# Redesigning a nanobody against a cupin domain protein

The target is a cupin domain protein from Neisseriaceae: MKNIKIQLFAILISLSAAAAPAAETAQGTGKVFEGENYTVIRETLPKGKEIPRHNHPGHTLLVTQTKGRSVFLFDGGKRQELRPGSVLKADGSEYVAIKITADSEFVIVLVKDGAR

Our starting nanobody, numbered sequentially along the chain: EVQLVESGGGLVQAGGSLRLFCAASGFTVSKYVVAWLRQAPGKRREWVADIDPKGNTEYADSVKDRFTISRDNAKNTVSLQMNSLKPEDTAIYFCARLLSYLAYWHRKSEESYDYWGQGTQVTVSS

Folding the sequences together gives this model.
């Protein structure tokens, strides 16, 4: 309970948050969940696919590789190889290109910067 | 083979309306982001509108409230209803598929699309 000179806030504090839906799962490709400050994307890409240079301004990029193999290429010749179980964290302001080196599946979360 | 075929273009007077259609084969339109882009003479292709697998739509500011993108899953088509047309809407209109959802945040750039139709001409006379 917040100490604000009024003992009535125990109930009112719980009312300041909208009730969340029941727990959800998603199986499809695309933007599968979107909250106030996050977006969750599931993506499946075949070997040989390339995603050209792009960025995600104002966000932190979190990528989990769940199947296959890929290479994330950043400016300045920096590269990161991802395999099943790899988790990548990147500043969304950085430009990245992606090469899919084996049929791949990803879970991607974009978190708005400054959201806590 | 992935194909996109646009139709419905033509000549229309300013203030008029036109409906464009994009017939897709070789993929299911409801599983991809599909967009309309347009190219005026001497200009780069400009993103106009898109629709995602969930049915969410986005529009360029220049066409917002005048254009409506929609999808017919049974016919595997995407359409663009264009109302209150202006001479500056004169362009070749292309239907295109986003190359992956990883490119979603850059979908306004034509480089983010991997399949294109041949385009349909829209000419708006003053």
């Amino acid at each position: 309970m917040k100490n604000i000179k009024i003992q009535l806030f125990a109930i009112l504090i719980s009312l300041s948050a909208a009730a969340a839906p029941a727990a959800e799962t998603a199986q499809g490709t695309g933007k599968v969940f979107e909250g106030e400050n996050y977006t969750v994307i599931r993506e499946t890409l075949p070997k040989g696919k390339e995603i050209p240079r792009h960025n995600h301004p104002g966000h932190t990029l979190l990528v989990t590789q769940t199947k296959g193999r890929s290479v994330f290429l950043f400016d300045g010749g920096k590269r990161q190889e991802l395999r099943p179980g790899s988790v990548l964290k990147a500043d969304g302001s950085e430009y990245v290109a992606i090469k899919i080196t084996a049929d791949s599946e990803f879970v991607i979360v974009l978190v708005k910067d400054g959201a806590r | 083979e992935v194909q996109l075929v646009e139709s419905g273009g033509g000549l229309v007077q300013a203030g008029g309306s036109l409906r464009l259609f994009c017939a897709a084969s070789g993929f299911t339109v409801s599983k991809y982001v599909v967009a309309w882009l347009r190219q005026a003479p001497g200009k780069r292709r400009e993103w106009v509108a898109d629709i995602d697998p969930k049915g969410n739509t986005e529009y360029a500011d220049s066409v917002k409230d005048r254009f409506t993108i929609s999808r017919d899953n049974a016919k595997n088509t995407v359409s663009l209803q264009m109302n209150s047309l202006k001479p500056e809407d004169t362009a070749i209109y292309f239907c295109a598929r986003l190359l992956s959802y990883l490119a979603y945040w850059h979908r306004k750039s034509e480089e983010s699309y991997d399949y294109w139709g041949q385009g349909t001409q829209v000419t708006v006379s003053s």

Every structure and binding effect here is a computed estimate that has not been tested experimentally.

## Step 1: Y101I

We begin in the binder's CDR3 loop, replacing aromatic Tyr101 with branched isoleucine. The starting design has no reliable placement on the target, so we cannot say what the tyrosine touches.

The Y101I variant is predicted to bind less avidly than the running best, our starting sequence. Its placement is also uncertain, leaving no contacts to explain the loss.

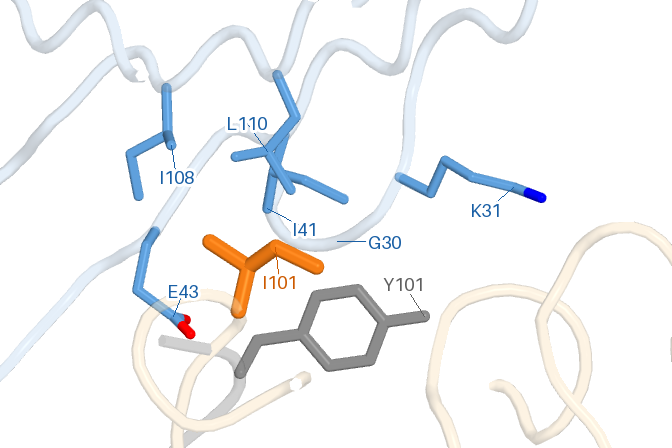
Y101I, with the old side chain gray, the new one orange, and target residues including Lys31, Ile41 and Glu43 blue. In every panel, a dashed line is a polar contact in that particular model; only those that persist from model to model count as bonds in the text.

## Step 2: S100L

Next door, small, polar Ser100, whose partners are equally unknown, becomes hydrophobic leucine.

Carrying S100L, the binder is predicted to be impaired relative to the running best. The added nonpolar surface yields no dependable pose, and we keep serine.

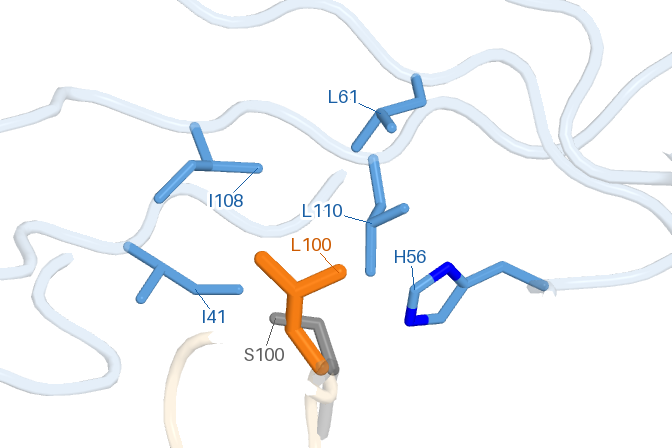
S100L, with the old binder laid onto the new pose and target residues including Ile41, His56 and Leu61.

## Step 3: Y101V

Back at the binder's Tyr101, still without assignable contacts, the replacement is valine.

Were the binder to take on Y101V, the expected result would be a loss of binding. Neither branched aliphatic residue improves on tyrosine, though without a settled pose we cannot tell why.

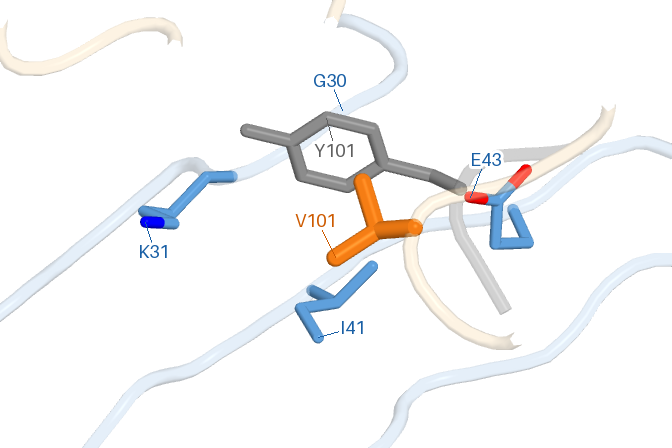
Y101V, shown with target Gly30, Lys31, Ile41 and Glu43.

## Step 4: H106Y

Further along CDR3, His106, also lacking defined partners, trades its imidazole for tyrosine's larger phenol ring.

As long as H106Y is included, the binder is predicted to underperform the running best. The complex remains unresolved, as does the reason, and the starting sequence stands.

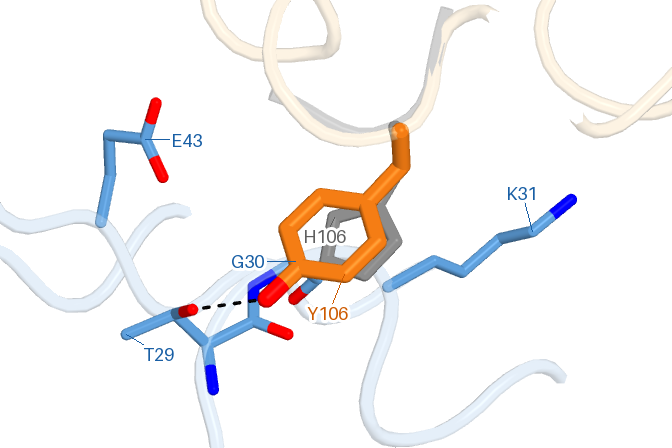
H106Y, with the old binder laid onto the new pose beside target Thr29, Gly30, Lys31 and Glu43.

## Step 5: A103L

Now CDR3's Ala103, which we cannot place against the target either, grows into leucine.

In the model, A103L looks like a better binder than the running best, and we carry it forward. A credible pose appears, with Leu103 nestled against target Ile51, Pro52 and His54. Leucine probably reaches a largely nonpolar patch that alanine's methyl group cannot cover, giving the loop an anchor.

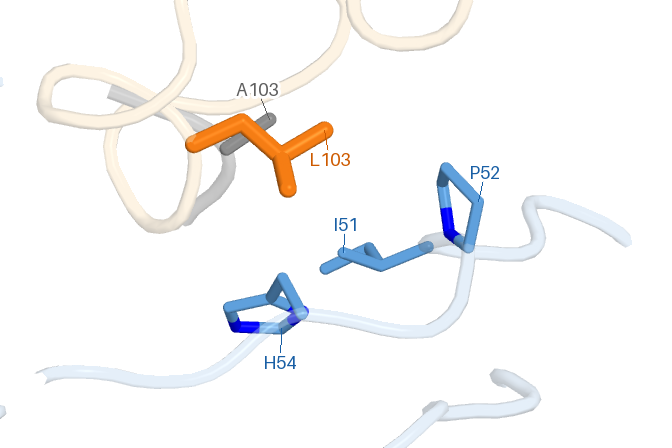
A103L, shown with target Ile51, Pro52 and His54.

## Step 6: W105M

In this pose, CDR3's Trp105 rests on target Leu110. Its replacement is methionine, slimmer and more flexible.

The W105M variant is predicted to bind more avidly than the running best, so it joins A103L. Met105 lies against different target residues, His56 and His59. A pliable chain may settle beside these rings more easily than a broad, rigid indole.

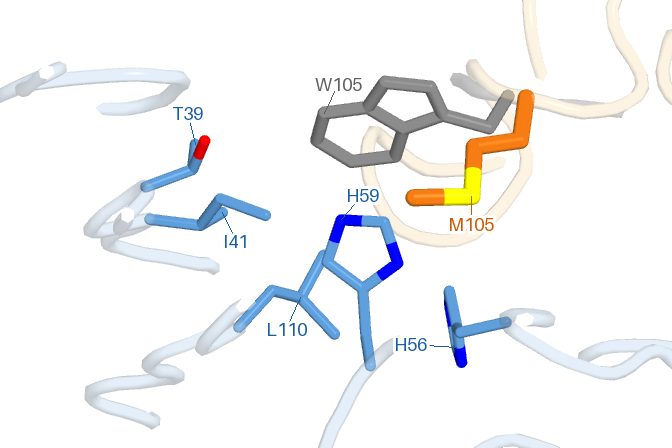
W105M, with target residues including His56, His59 and Leu110.

## Step 7: S100E/Y101F/L103Y/E111L

Here four CDR3 replacements arrive together. Beforehand, the binder's Ser100 hydrogen-bonds to target Glu43 and contacts Ile51. Its Tyr101 lies against target Gly30, Lys31 and Ile41, with a backbone hydrogen bond to Glu43. Its Leu103 covers target Ile51, Pro52 and His54, and its Glu111 grazes that proline.

Carrying S100E/Y101F/L103Y/E111L, the binder is predicted to be severely impaired, and we discard the set. The pose becomes unreliable again. Glutamate at position 100 may repel target Glu43, and tyrosine may overfill the leucine's site, but we cannot single out a culprit.

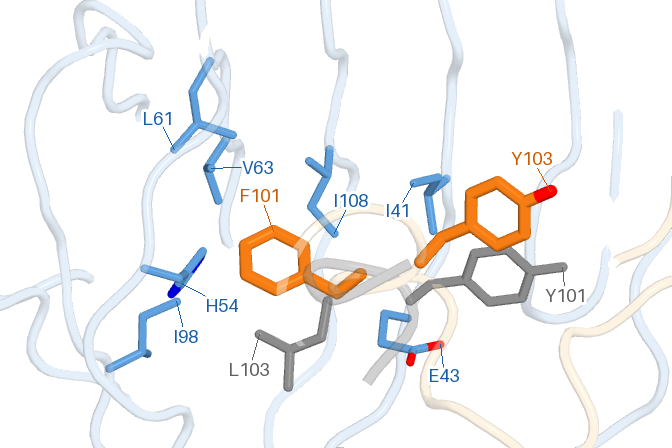
Y101F and L103Y, with target residues including Ile41, Glu43 and His54.

## Step 8: Y101E/L103G/Y104R/M105W

This CDR3 set also replaces Tyr101 and Leu103, whose contacts we have just seen. It further changes Tyr104, which has no lasting target partner, and Met105, which meets target His56 and His59.

Were the binder to take on all four, the computed result would be a large loss of binding, so none is kept. No trustworthy pose remains. Glycine strips away the presumed leucine anchor and tryptophan undoes an earlier gain, both plausible causes, though the effects are entangled.

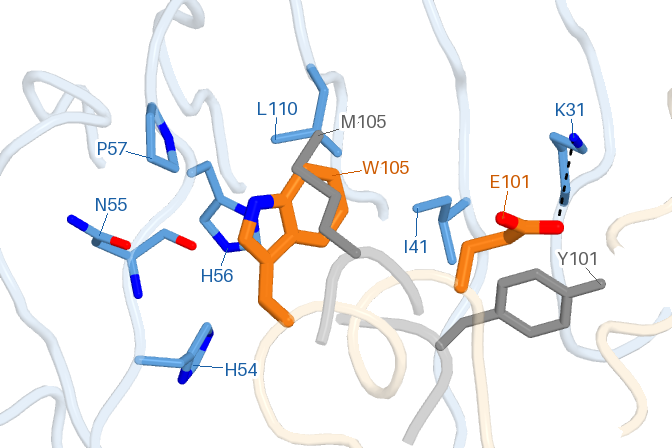
M105W and Y101E, with target residues including Lys31, Ile41 and His56.

## Step 9: S100Y

The binder's Ser100, hydrogen-bonded to target Glu43 and touching Ile51, now becomes tyrosine, which holds a hydroxyl much farther out.

With S100Y included, the binder is expected to underperform the running best, and serine stays. Tyr100 presses against target Glu43, Leu45 and Ile51, but the hydrogen bond disappears and the pose moves. Binder Leu99 leaves target Ile51, and binder Asp114 loses its salt bridge to target Lys49. The site seems too tight for a large side chain, so local packing comes at the expense of contacts elsewhere.

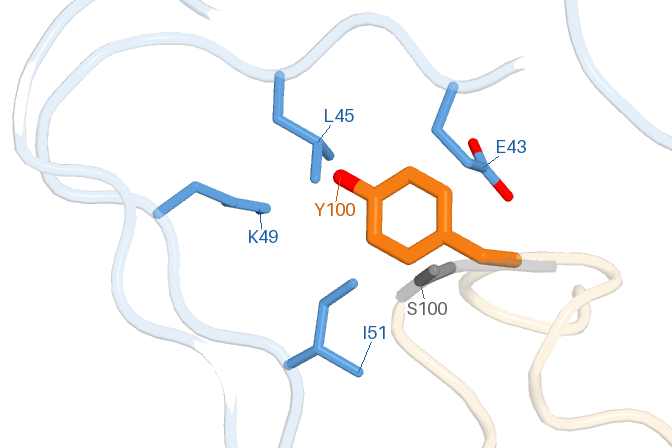
S100Y, shown with target Glu43, Leu45, Lys49 and Ile51.

## Step 10: K54R/Y101E/M105P/H106F

This step spans two binder loops. In CDR2, Lys54 only brushes target Lys31 and Val32. In CDR3, Tyr101 meets target Gly30, Lys31, Ile41 and Glu43; Met105 contacts target His56 and His59; and His106 hydrogen-bonds to the backbone of target Asn55.

The modeled K54R/Y101E/M105P/H106F variant looks like a better binder than the running best and takes its place. The new Arg54 and Glu101 both contact target Lys31 and hydrogen-bond to its backbone, although arginine brings like charges close. Phe106 leans on target His54 and Asn55, while Pro105 scarcely reaches target His56. Binder Leu102 also gains packing against target Ile41 and Ile51.

An acid near the target's lysine may help, as may the added nonpolar contact, but the credit belongs to the set. Notice that Y101E has now appeared in both a losing and a winning combination.

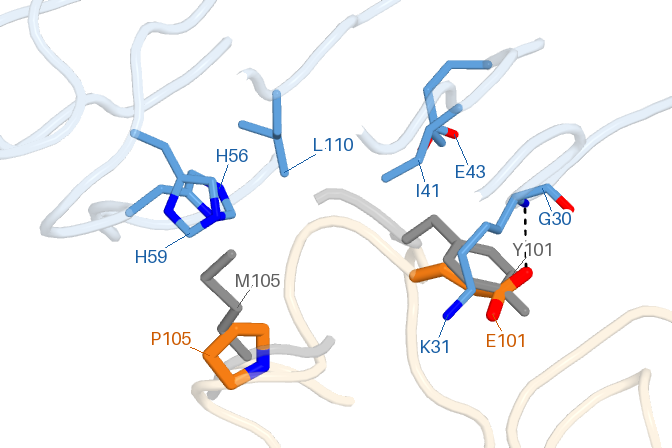
Y101E and M105P, with target residues including Lys31, Glu43 and His56.

## Step 11: P105M

The binder's Pro105, in glancing contact with target His56, now returns to methionine.

The P105M variant is predicted to bind more avidly than the running best, and we keep it. Met105 reaches target Pro57. In CDR1, binder Lys31 gains a backbone-to-backbone hydrogen bond with the target's own Lys31, and binder Tyr32 gains packing and a hydrogen bond with target Thr29. Binder Arg54, meanwhile, lets go of target Lys31.

Releasing proline's backbone constraint may let the whole interface reseat. A winning set can evidently contain a replacement worth undoing.

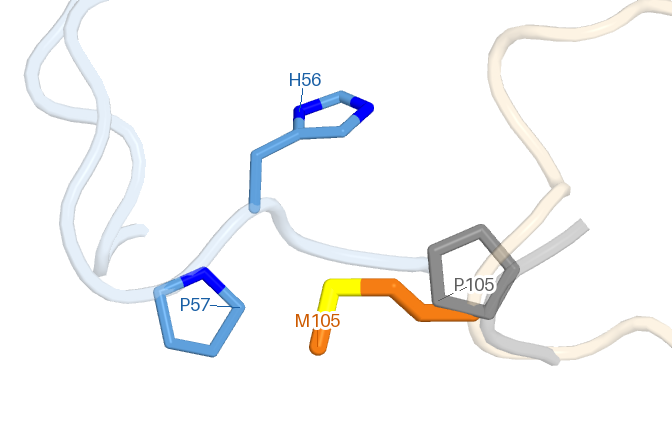
P105M, shown with target His56 and Pro57.

## Step 12: Y32F

CDR1's Tyr32 sits against target Thr29, Gly30 and Glu43, hydrogen-bonding to Thr29, Glu43 and the Gly30 backbone. Phenylalanine is the same ring without the hydroxyl.

Carrying Y32F, the binder is computed to bind more weakly than the running best, so tyrosine remains. Phe32 still touches target Thr29 and Gly30, but the hydrogen bonds vanish, and binder Glu101 loses contact with target Gly30. The hydroxyl apparently ties this polar corner together.

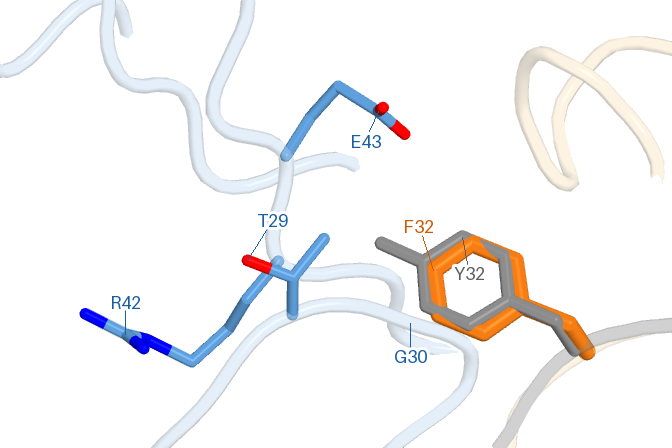
Y32F, shown with target Thr29, Gly30, Arg42 and Glu43.

## Step 13: P53G

In CDR2, Pro53 rests against target Lys31. Its replacement is glycine.

Were the binder to take on P53G, the predicted result would be a steep loss of binding, and we retain proline. Gly53 makes no persistent contact with the target. Proline probably supplies both a surface for the lysine's aliphatic stem and stiffness for the loop, which could explain so large an effect.

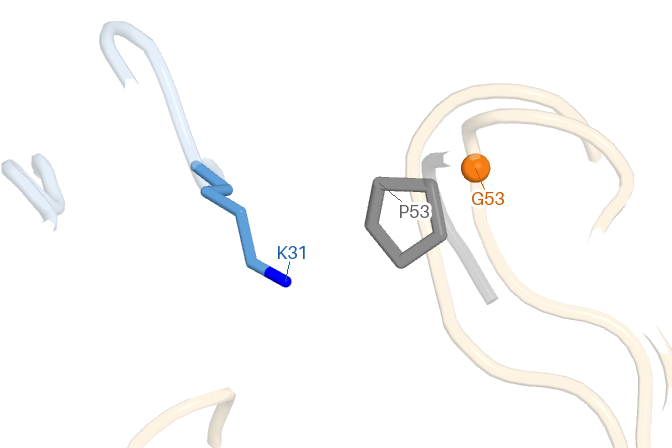
P53G, shown with target Lys31.

## Step 14: P53S/R54G/E101D/L102I

Again two binder loops change. In CDR2, Pro53 contacts target Lys31, and Arg54 now forms a salt bridge with target Glu34. In CDR3, Glu101 touches target Gly30 and Ile41, with a backbone hydrogen bond to Glu43. Its neighbor Leu102 touches target Ile108, with a backbone hydrogen bond to His56.

By prediction, this variant looks like a worse binder than the running best, and we set it aside. Ser53 hydrogen-bonds to target Lys31, and Ile102 keeps leucine's contacts while adding target Ile41 and Ile51. However, Gly54 forfeits the salt bridge, and the shorter Asp101 retains only target Ile41. Those losses may outweigh the gains, though no replacement is isolated.

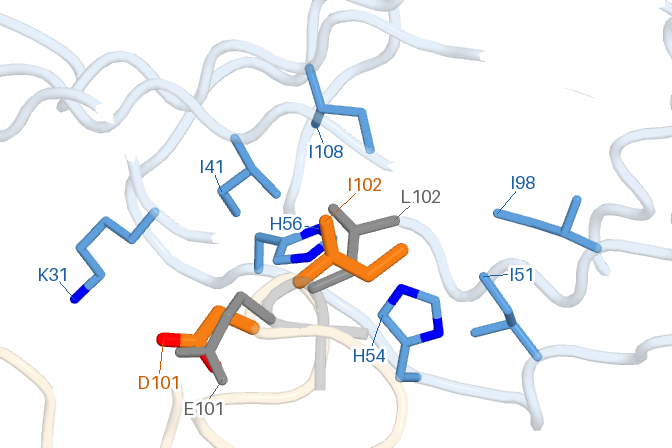
L102I and E101D, with target residues including Ile41, Ile51, His56 and Ile108.

## Step 15: F106I

CDR3's Phe106 lies against target His54. Isoleucine keeps the position hydrophobic but changes its shape.

As long as F106I is included, the binder is expected to fall far short of the running best, so phenylalanine stays. Ile106 still contacts target His54, yet CDR1 suffers. Binder Lys31 loses its backbone bond to target Lys31, and binder Tyr32 loses its packing on target Thr29 and its bond to the Gly30 backbone.

The flat phenyl ring may hold the binder at an angle that suits CDR1. A ring alone is no guarantee, since H106Y is unfavorable in the poorly placed starting design.

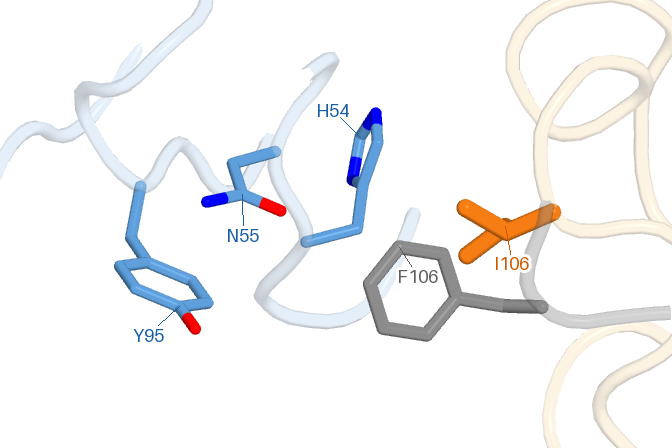
F106I, shown with target His54, Asn55 and Tyr95.

## The design with K54R/Y101E/A103L/W105M/H106F

The overall best comes from step 11. It has a confidently modeled interface and is predicted to bind far better than the start.

Its sequence is: EVQLVESGGGLVQAGGSLRLFCAASGFTVSKYVVAWLRQAPGKRREWVADIDPRGNTEYADSVKDRFTISRDNAKNTVSLQMNSLKPEDTAIYFCARLLSELLYMFRKSEESYDYWGQGTQVTVSS

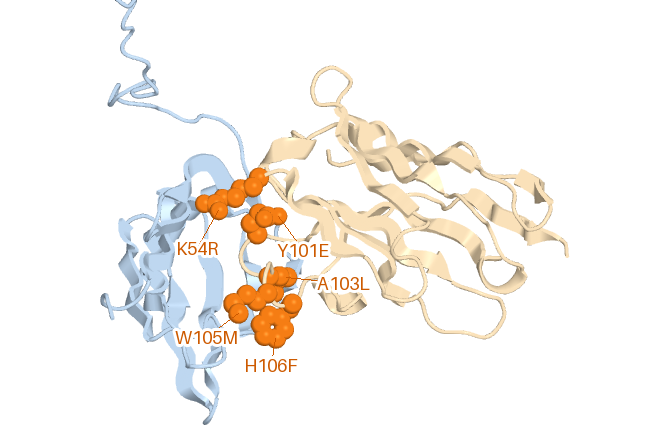
The whole final complex, with the target pale blue, the binder pale orange, and side chains that differ from the start as orange spheres.

So what does this target want? In CDR3, the predictions favor leucine at 103 against target Ile51, Pro52 and His54, flexible methionine at 105 by target Pro57, and phenylalanine at 106 on target His54. Around target Glu43 they favor well-placed hydroxyls, from the binder's small Ser100 and aromatic Tyr32. In CDR2 they favor rigid Pro53 against target Lys31.

Other binder positions contribute contacts without having been tested singly. Arg54 and Asp114 pair with the opposite charges of target Glu34 and Lys49, Leu99 and Leu102 cover target isoleucines, and Glu101 and Leu102 supply backbone hydrogen bonds.

The predictions argue against bulk at binder position 100, tryptophan or proline at 105, isoleucine at 106, glycine at 53 and removing the hydroxyl at 32. Sets that replace Leu103 also fare badly. Above all, the predictions favor side chains that fit their own site while leaving the other loops' contacts intact.